# Tuning a minibinder against a nitrogenase cofactor biosynthesis domain

Our target is a dinitrogenase iron-molybdenum cofactor biosynthesis domain-containing protein, or possibly one domain of it. Its binding site combines loops rich in histidine and glycine with helices bearing charged and hydrophobic side chains.

Target sequence: MKVCIPIEGTMVSQHFGHTPEFLIVTIEDGKAVSRKVEKSPGHEPGLLPKLMASWGVTHVITGGLGRRALDMFEERNIRVISGVSGTADEALESFLGGKLVAGENMCDH

Starting minibinder, 85 residues: SEIERLKREVRRALRRASRLNYRLFKAAKGKDRRAMEIVDIINDILSYGMYRMEESRDIRELRRILRQAKREIRFLERILEAVSQ

At the outset, the binder's first helix lies against target His18, His43, Glu44 and Pro45. Its second helix runs from target His15, past Pro45 and Gly46, to the helix carrying Arg68, Met72 and Glu75.

Each round mutates the best design so far, the incumbent. All structures and binding effects here come from computer models of the interface, and none has been measured.

## Round 1: Y22M and L46K

Do Y22M and L46K weaken or strengthen the binder's grip?

Result: They weaken the predicted grip. Binder Tyr22 in helix 1 rests on target His18, while binder Leu46 in helix 2 grazes target Pro45. The variant cannot be placed reliably, so its contacts are unknown. Losing the ring or bringing a charge near the proline could be responsible.

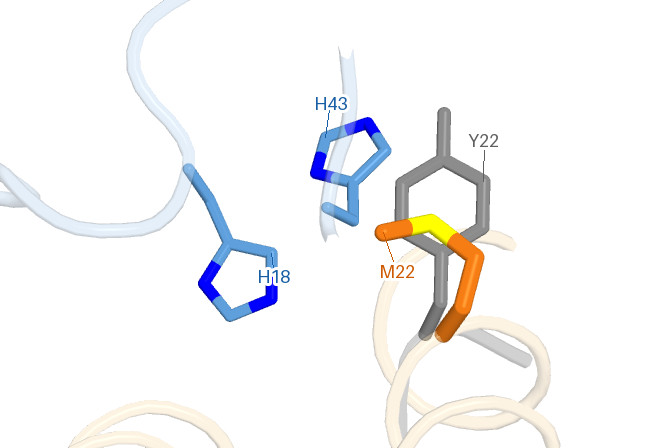
Y22M beside target His18 and His43, with the old side chain gray, the new one orange and target residues blue. The close-ups each come from a single predicted structure, whose polar contacts are dashed; the discussion ignores those that don't recur across predictions.

## Round 2: R15E and M36Q

Good or bad for binding: R15E with M36Q?

Result: Bad, according to the prediction. Binder Arg15 forms a salt bridge with target Glu44, and binder Met36 leans on target His15. No trustworthy pose emerges for the variant. The new glutamate may repel the target's, although the glutamine could also contribute.

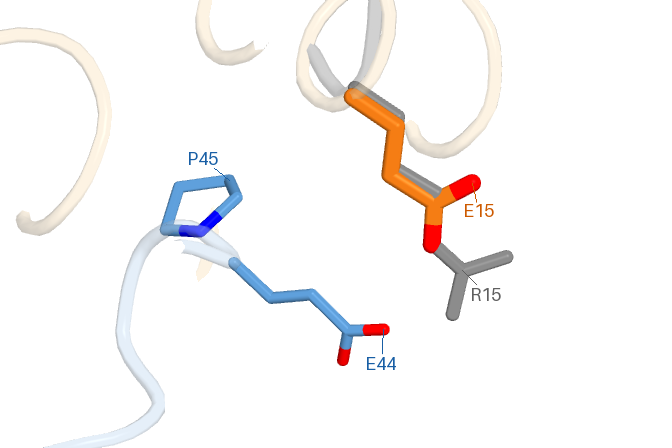
R15E beside target Glu44 and Pro45.

## Round 3: L14R and I45Q

Do L14R and I45Q make this a weaker binder?

Result: Yes, it is predicted to be much weaker. Binder Leu14 and Ile45 only brush target Pro45 and Arg68, respectively, yet their polar replacements leave the binding mode uncertain. Such faint contacts do not explain so large a loss.

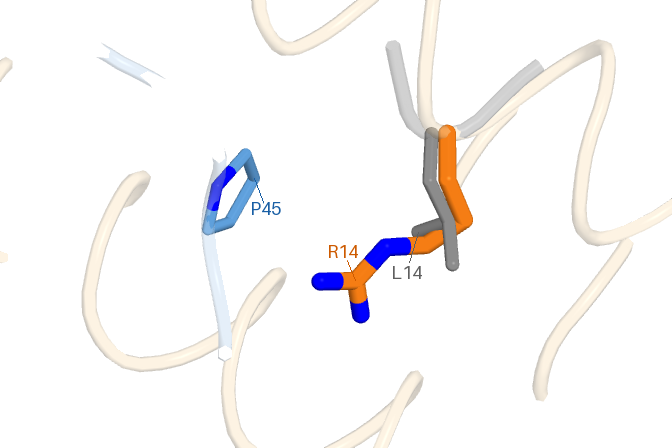
L14R beside target Pro45.

## Round 4: L14A, R15S, D40N and I45V

Do L14A, R15S, D40N and I45V impair binding?

Result: Yes, computed binding is severely impaired. The binder's peripheral Leu14 and Ile45 both shrink, and Ser15 cannot reproduce arginine's salt bridge to target Glu44. Binder Asp40, which hydrogen-bonds to target His15, becomes a neutral amide. The variant has no dependable pose, and the effects cannot be separated.

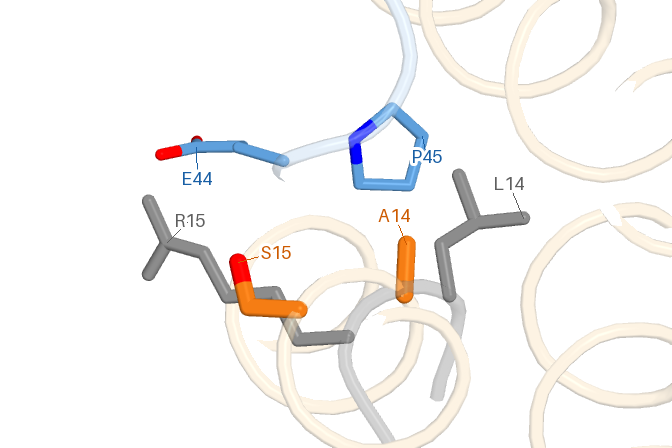
R15S and L14A beside target Glu44 and Pro45.

## Round 5: N43Y

Does N43Y damage the interface?

Result: No, it is expected to benefit binding. In the binder's second helix, Asn43 touches target His18. Tyrosine keeps that contact and extends to target Gly17, while binder Ser47 settles against target Pro45. Glycine has no side chain, so it plausibly leaves room for a flat ring to lie close to the backbone. This variant replaces the starting design as the incumbent.

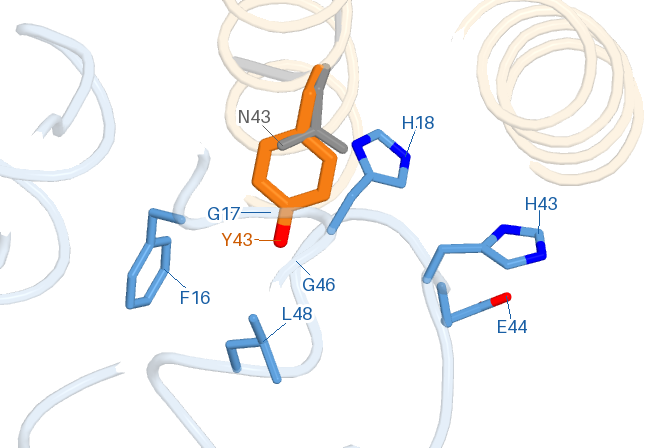
N43Y among target residues including Gly17, His18 and Glu44.

## Round 6: Y22F, K29Y and I41H

What's the likely effect of Y22F, K29Y and I41H?

Result: A predicted gain in binding. Binder Phe22 sits against target His18 and His43, as the tyrosine does in the incumbent. In the binder's loop, Lys29's salt bridge to target Glu8 gives way to a tyrosine that hydrogen-bonds to Glu8 and lies against both it and His15. Binder His41 skims target Arg68, where isoleucine has no steady contact.

Broader packing may help, but no mutation is isolated here. All three are carried forward.

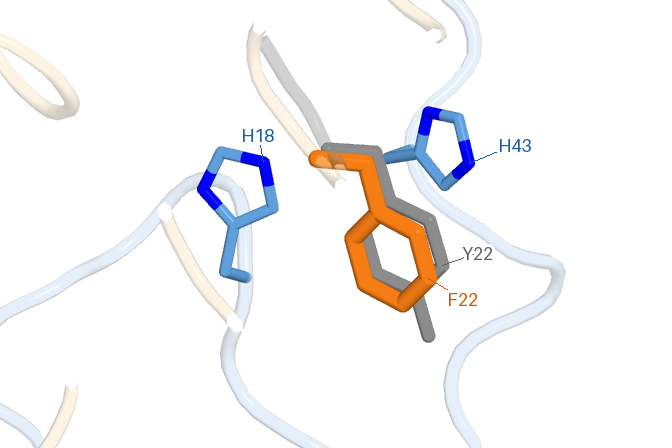
Y22F beside target His18 and His43.

## Round 7: I45E and Y51Q

Do I45E and Y51Q loosen or tighten the grip?

Result: They tighten the modelled grip greatly. Binder Ile45 hardly reaches target Arg68, whereas Glu45 lies against it and forms a salt bridge. Binder Asp44 gives up its own bridge to that arginine and adds a hydrogen bond to the backbone of target Arg67.

Further along helix 2, Gln51 preserves tyrosine's packing with target Met72 and hydrogen bond to Glu75, and also bonds to Arg76. Binder Tyr48 loses touch with Met72. The pair seems to match this charged target helix better, and both mutations join the incumbent.

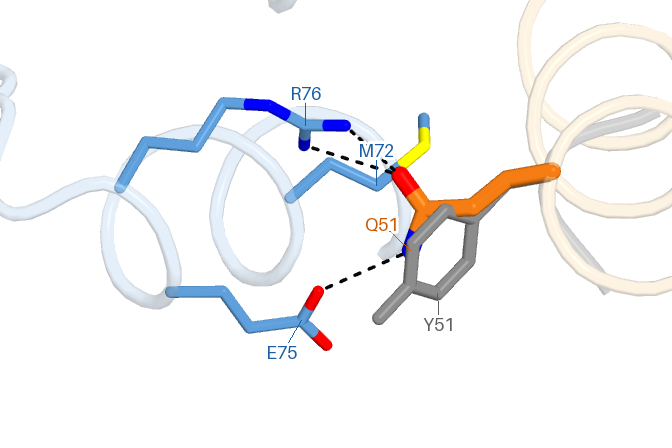
Y51Q beside target Met72, Glu75 and Arg76.

## Round 8: N21D, M36V, R52V and L80I

Good or bad for binding: N21D, M36V, R52V and L80I?

Result: Good, the prediction says. In binder helix 1, Asp21 turns asparagine's glancing contact with target His18 into a hydrogen bond. Binder Val36 retains little of methionine's contact with target His15, and binder positions 52 and 80 have no steady partner on the target before or after.

Elsewhere, binder Arg19 and Phe25 pick up target His43 and His15, respectively, and binder Asp40 bonds to His18. Binder Glu55 also no longer sits near the like-charged target Glu75. Carboxylates readily accept hydrogen bonds from histidine, which may explain part of the gain. All four mutations are kept.

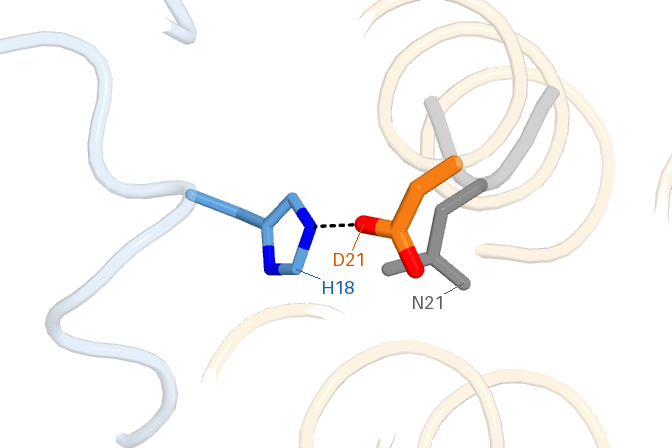
N21D beside target His18.

## Round 9: F22W, S47I and M50I

Do F22W, S47I and M50I make this a weaker binder?

Result: Yes, far weaker in the model. Binder Trp22 touches target His18 as well as phenylalanine's partner His43, and binder Ile50 keeps methionine's contact with target Pro45. Binder Ile47 reaches target Arg68, Ala69 and Met72 but forfeits serine's hydrogen bond to the Gly46 backbone.

Helix 1 also loses contacts, including the bond from binder Ser18 to the target His43 backbone. The added bulk may disturb the fit against this loop. The round 8 incumbent stays.

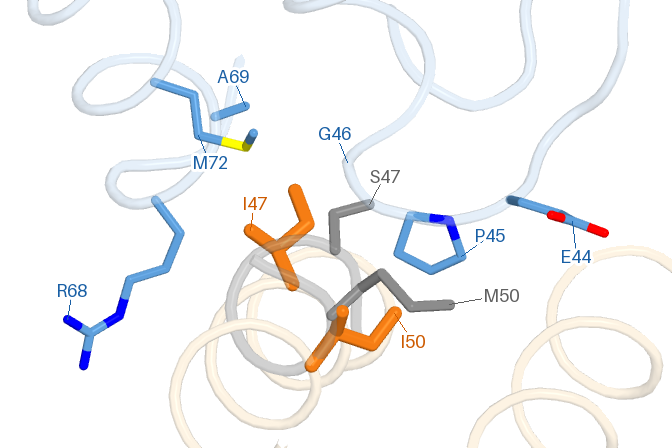
S47I and M50I near target Pro45, Gly46, Arg68, Ala69 and Met72.

## Round 10: Y29M

Does Y29M impair binding?

Result: No; predicted binding is left intact. Methionine in the binder's loop still rests on target His15 but drops tyrosine's contacts with Glu8, while binder Ser18 gains packing with target His43. The hydrogen bond to Glu8 therefore looks dispensable. With no clear gain, the incumbent keeps Tyr29.

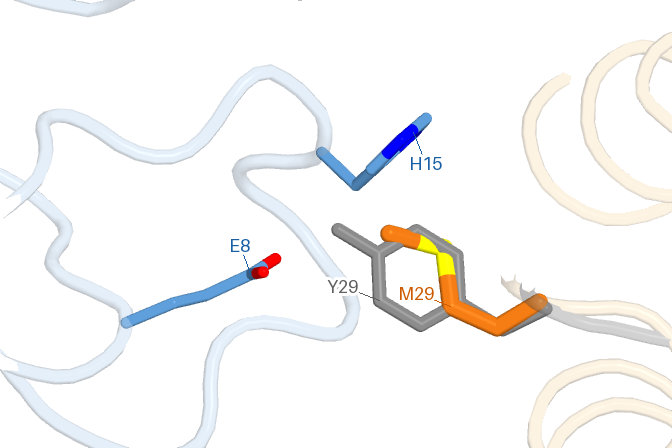
Y29M beside target Glu8 and His15.

## Round 11: S18Y and E54Y

Do S18Y and E54Y damage the interface?

Result: Yes, binding is expected to suffer badly. Binder Tyr18 hydrogen-bonds to the backbone of target Gly42 in place of serine's partner, His43. Binder Tyr54 exchanges glutamate's salt bridge to target Lys50 for a hydrogen bond to Glu44.

Binder Arg11 gains a bridge to target Glu44, but the binder's Arg15 and Arg19 lose packing, and its Tyr43 loses a bond to the Glu44 backbone. Crowding of the loop, the missing Lys50 pairing or both could be the cause.

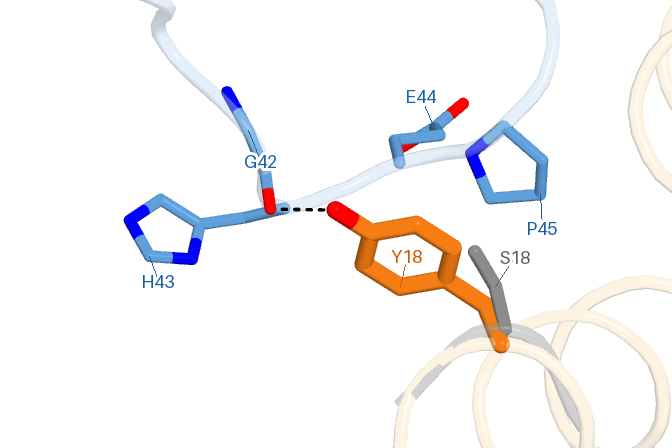
S18Y beside target Gly42, His43, Glu44 and Pro45.

## Round 12: R15Y and Y48W

What's the likely effect of R15Y and Y48W?

Result: No real change in computed binding. Binder Tyr15 gives up arginine's salt bridge but lies across target Glu44 and Pro45. Binder Trp48 keeps tyrosine's contact with target Arg68 and adds Met72. Either the extra packing offsets the lost bridge, or the bridge contributes little. Neither mutation is adopted.

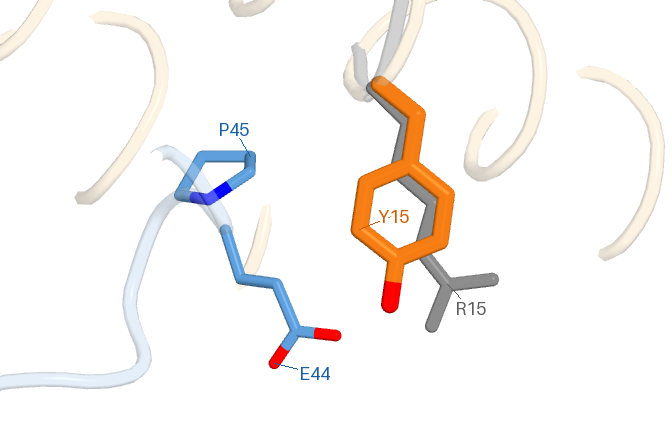
R15Y beside target Glu44 and Pro45.

## Round 13: F25Y and S47D

Do F25Y and S47D weaken or strengthen the grip?

Result: They are predicted to weaken it. Binder Tyr25 retains phenylalanine's packing against target His15 and His18 and adds a hydrogen bond to Glu8. Binder Asp47 still bonds to the target Gly46 backbone but loses serine's contact with Pro45.

Despite some new packing elsewhere, binder Gln51 lets go of target Met72, Glu75 and Arg76. A larger, charged residue at binder position 47 may shift helix 2, though it is not tested alone.

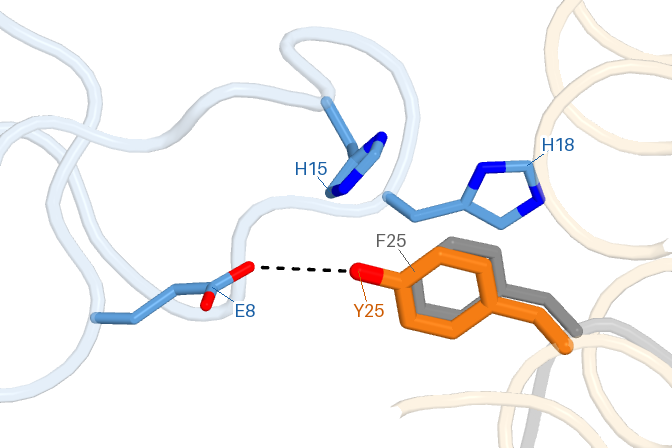
F25Y beside target Glu8, His15 and His18.

## Round 14: S18N, Y29K, Y43S and S47D

Good or bad for binding: S18N, Y29K, Y43S and S47D?

Result: Very bad, as modelled. Binder Asn18 and Asp47 preserve the serines' hydrogen bonds to the target backbone, though Asp47 packs against target Gly46 instead of Pro45. Binder Lys29 returns to its salt bridge with target Glu8 and leaves His15.

Binder Ser43 bonds to target His18 but surrenders tyrosine's packing across Gly17, His18 and Pro45 and its bond to the Glu44 backbone. Given round 5, the missing ring probably accounts for some of the loss.

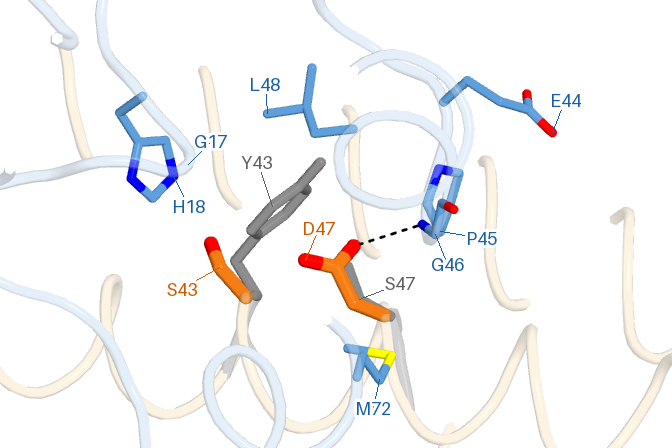
Y43S and S47D near target Gly17, His18, Glu44, Pro45 and Gly46.

## Round 15: F25N, M50R and E54Q

Do F25N, M50R and E54Q make this a weaker binder?

Result: Yes, predicted binding falls sharply. In the incumbent, Phe25 covers target His15 and His18, Met50 rests on target Pro45, and Glu54 pairs with target Lys50. The variant has no convincing placement. Making both hydrophobic side chains polar while neutralizing the acid plausibly removes support along much of the interface.

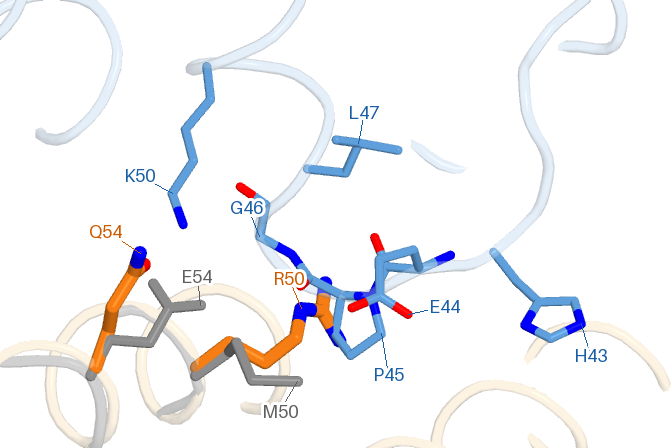
M50R and E54Q, laid onto the earlier design's pose, near target Pro45, Gly46 and Lys50.

## Round 16: D44K and S47F

Do D44K and S47F impair binding?

Result: Yes, modelled binding is heavily impaired. Binder Asp44 hydrogen-bonds to the backbone of target Arg67, Arg68 and Ala69 at the start of a helix, where exposed amide groups generally favor a negative charge. Lysine offers the opposite charge, and phenylalanine may be too large for binder Ser47's spot beside target Pro45 and Gly46. The variant's pose is too uncertain to confirm either idea.

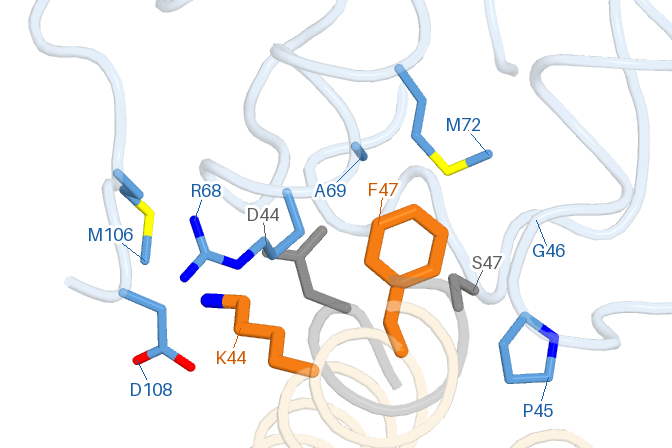
S47F and D44K near target Pro45, Gly46, Arg68, Ala69 and Met72.

## Round 17: R19E

Does R19E damage the interface?

Result: No, binding is expected to hold. At this position in binder helix 1, both arginine and glutamate lean on target His43, suggesting that the sign of the charge matters little. The incumbent retains Arg19.

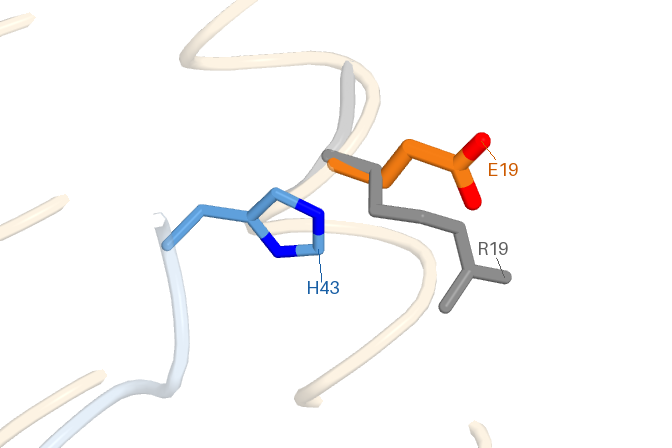
R19E beside target His43.

## Round 18: Y29S, D44F and S47T

What's the likely effect of Y29S, D44F and S47T?

Result: A large predicted loss in binding. Binder Ser29 loses tyrosine's hold on target Glu8 and His15. Binder Thr47 keeps the bond to target Gly46, but its packing moves from Pro45 to Gly46, Pro49 and Met72.

Binder Phe44 touches target Phe16, Gly17, Leu65, Arg68 and Ala69, yet makes none of aspartate's backbone hydrogen bonds. Binder Asp40 also loses its bond to target His15. The new packing apparently cannot make up for what is lost.

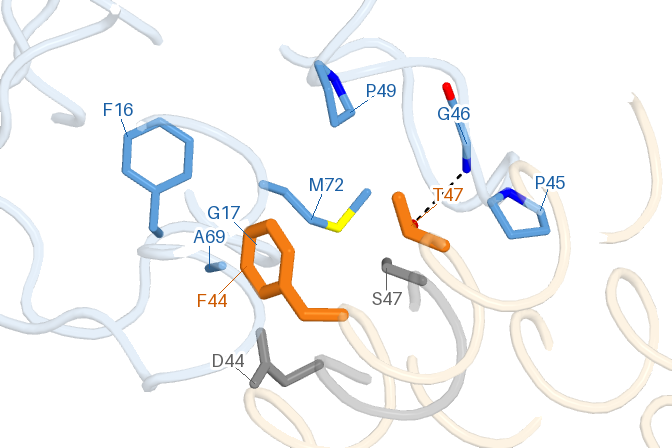
D44F and S47T near target Phe16, Gly17, Gly46, Pro49, Ala69 and Met72.

## Round 19: L14Y, S18V, E45T and E54S

Do L14Y, S18V, E45T and E54S loosen or tighten the grip?

Result: They loosen the computed grip greatly. Binder Tyr14, like leucine, only grazes target Pro45. Binder Val18 sits against target His43 and Pro45 but lacks serine's hydroxyl for bonding to the backbone. Binder Thr45 and Ser54 give up the salt bridges to target Arg68 and Lys50, and binder Tyr43 loses contact with target Glu44 and Pro45. The combined loss of polar interactions is a likely cause.

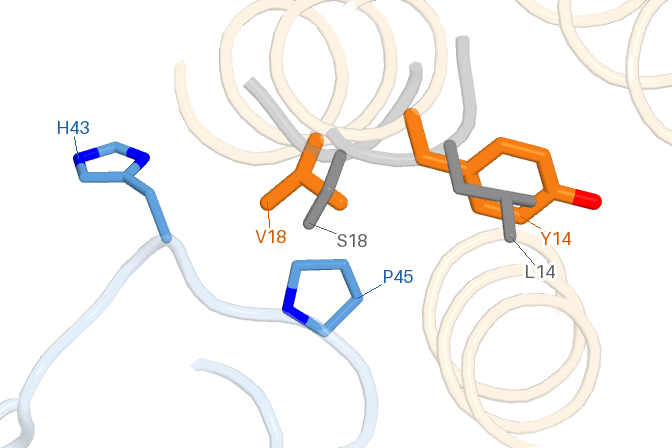
S18V and L14Y beside target His43 and Pro45.

## The final design

The best design is the incumbent from round 8, which is predicted to bind far better than the start. It carries N21D, Y22F, K29Y, M36V, I41H, N43Y, I45E, Y51Q, R52V and L80I.

Final sequence: SEIERLKREVRRALRRASRLDFRLFKAAYGKDRRAVEIVDHIYDELSYGMQVMEESRDIRELRRILRQAKREIRFLERIIEAVSQ

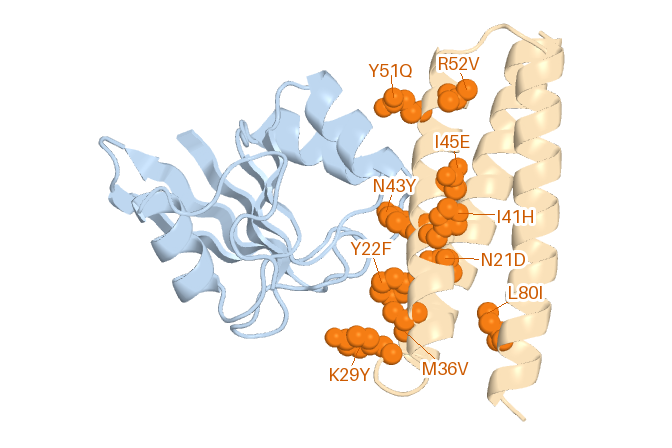
The final complex, with the target pale blue, the binder pale orange and side chains that differ from the start shown as orange spheres.

## What this target wants from a binder

Around the target's His15, Gly17 and His18, the predictions favor aromatic rings accompanied by hydrogen-bond acceptors. Binder Tyr43 has the clearest support, since it improves predicted binding by itself. The evidence for binder Phe25, Asp21 and Asp40, as for most positions, comes from contacts and grouped mutations.

Facing the target helices, the favored pattern is polar. Binder Asp44 meets the backbone where the Arg67 helix begins, binder Glu45 and Glu54 pair with target Arg68 and Lys50, and binder Gln51 spans target Glu75 and Arg76. Along the target loop from His43 to Gly46, the models prefer small, backbone-bonding serines at binder positions 18 and 47, with hydrophobic Phe22 and Met50 packing nearby.

Some binder positions look more forgiving: 19 accepts either charge, 29 accepts methionine, and 15 accepts tyrosine, at least alongside Trp48. The predictions disfavor designs that enlarge the two serines, replace Asp44, remove the interface's other acids or turn its hydrophobic packing residues polar. In these models, touching more of the target is a poor trade for hydrogen bonds to its backbone.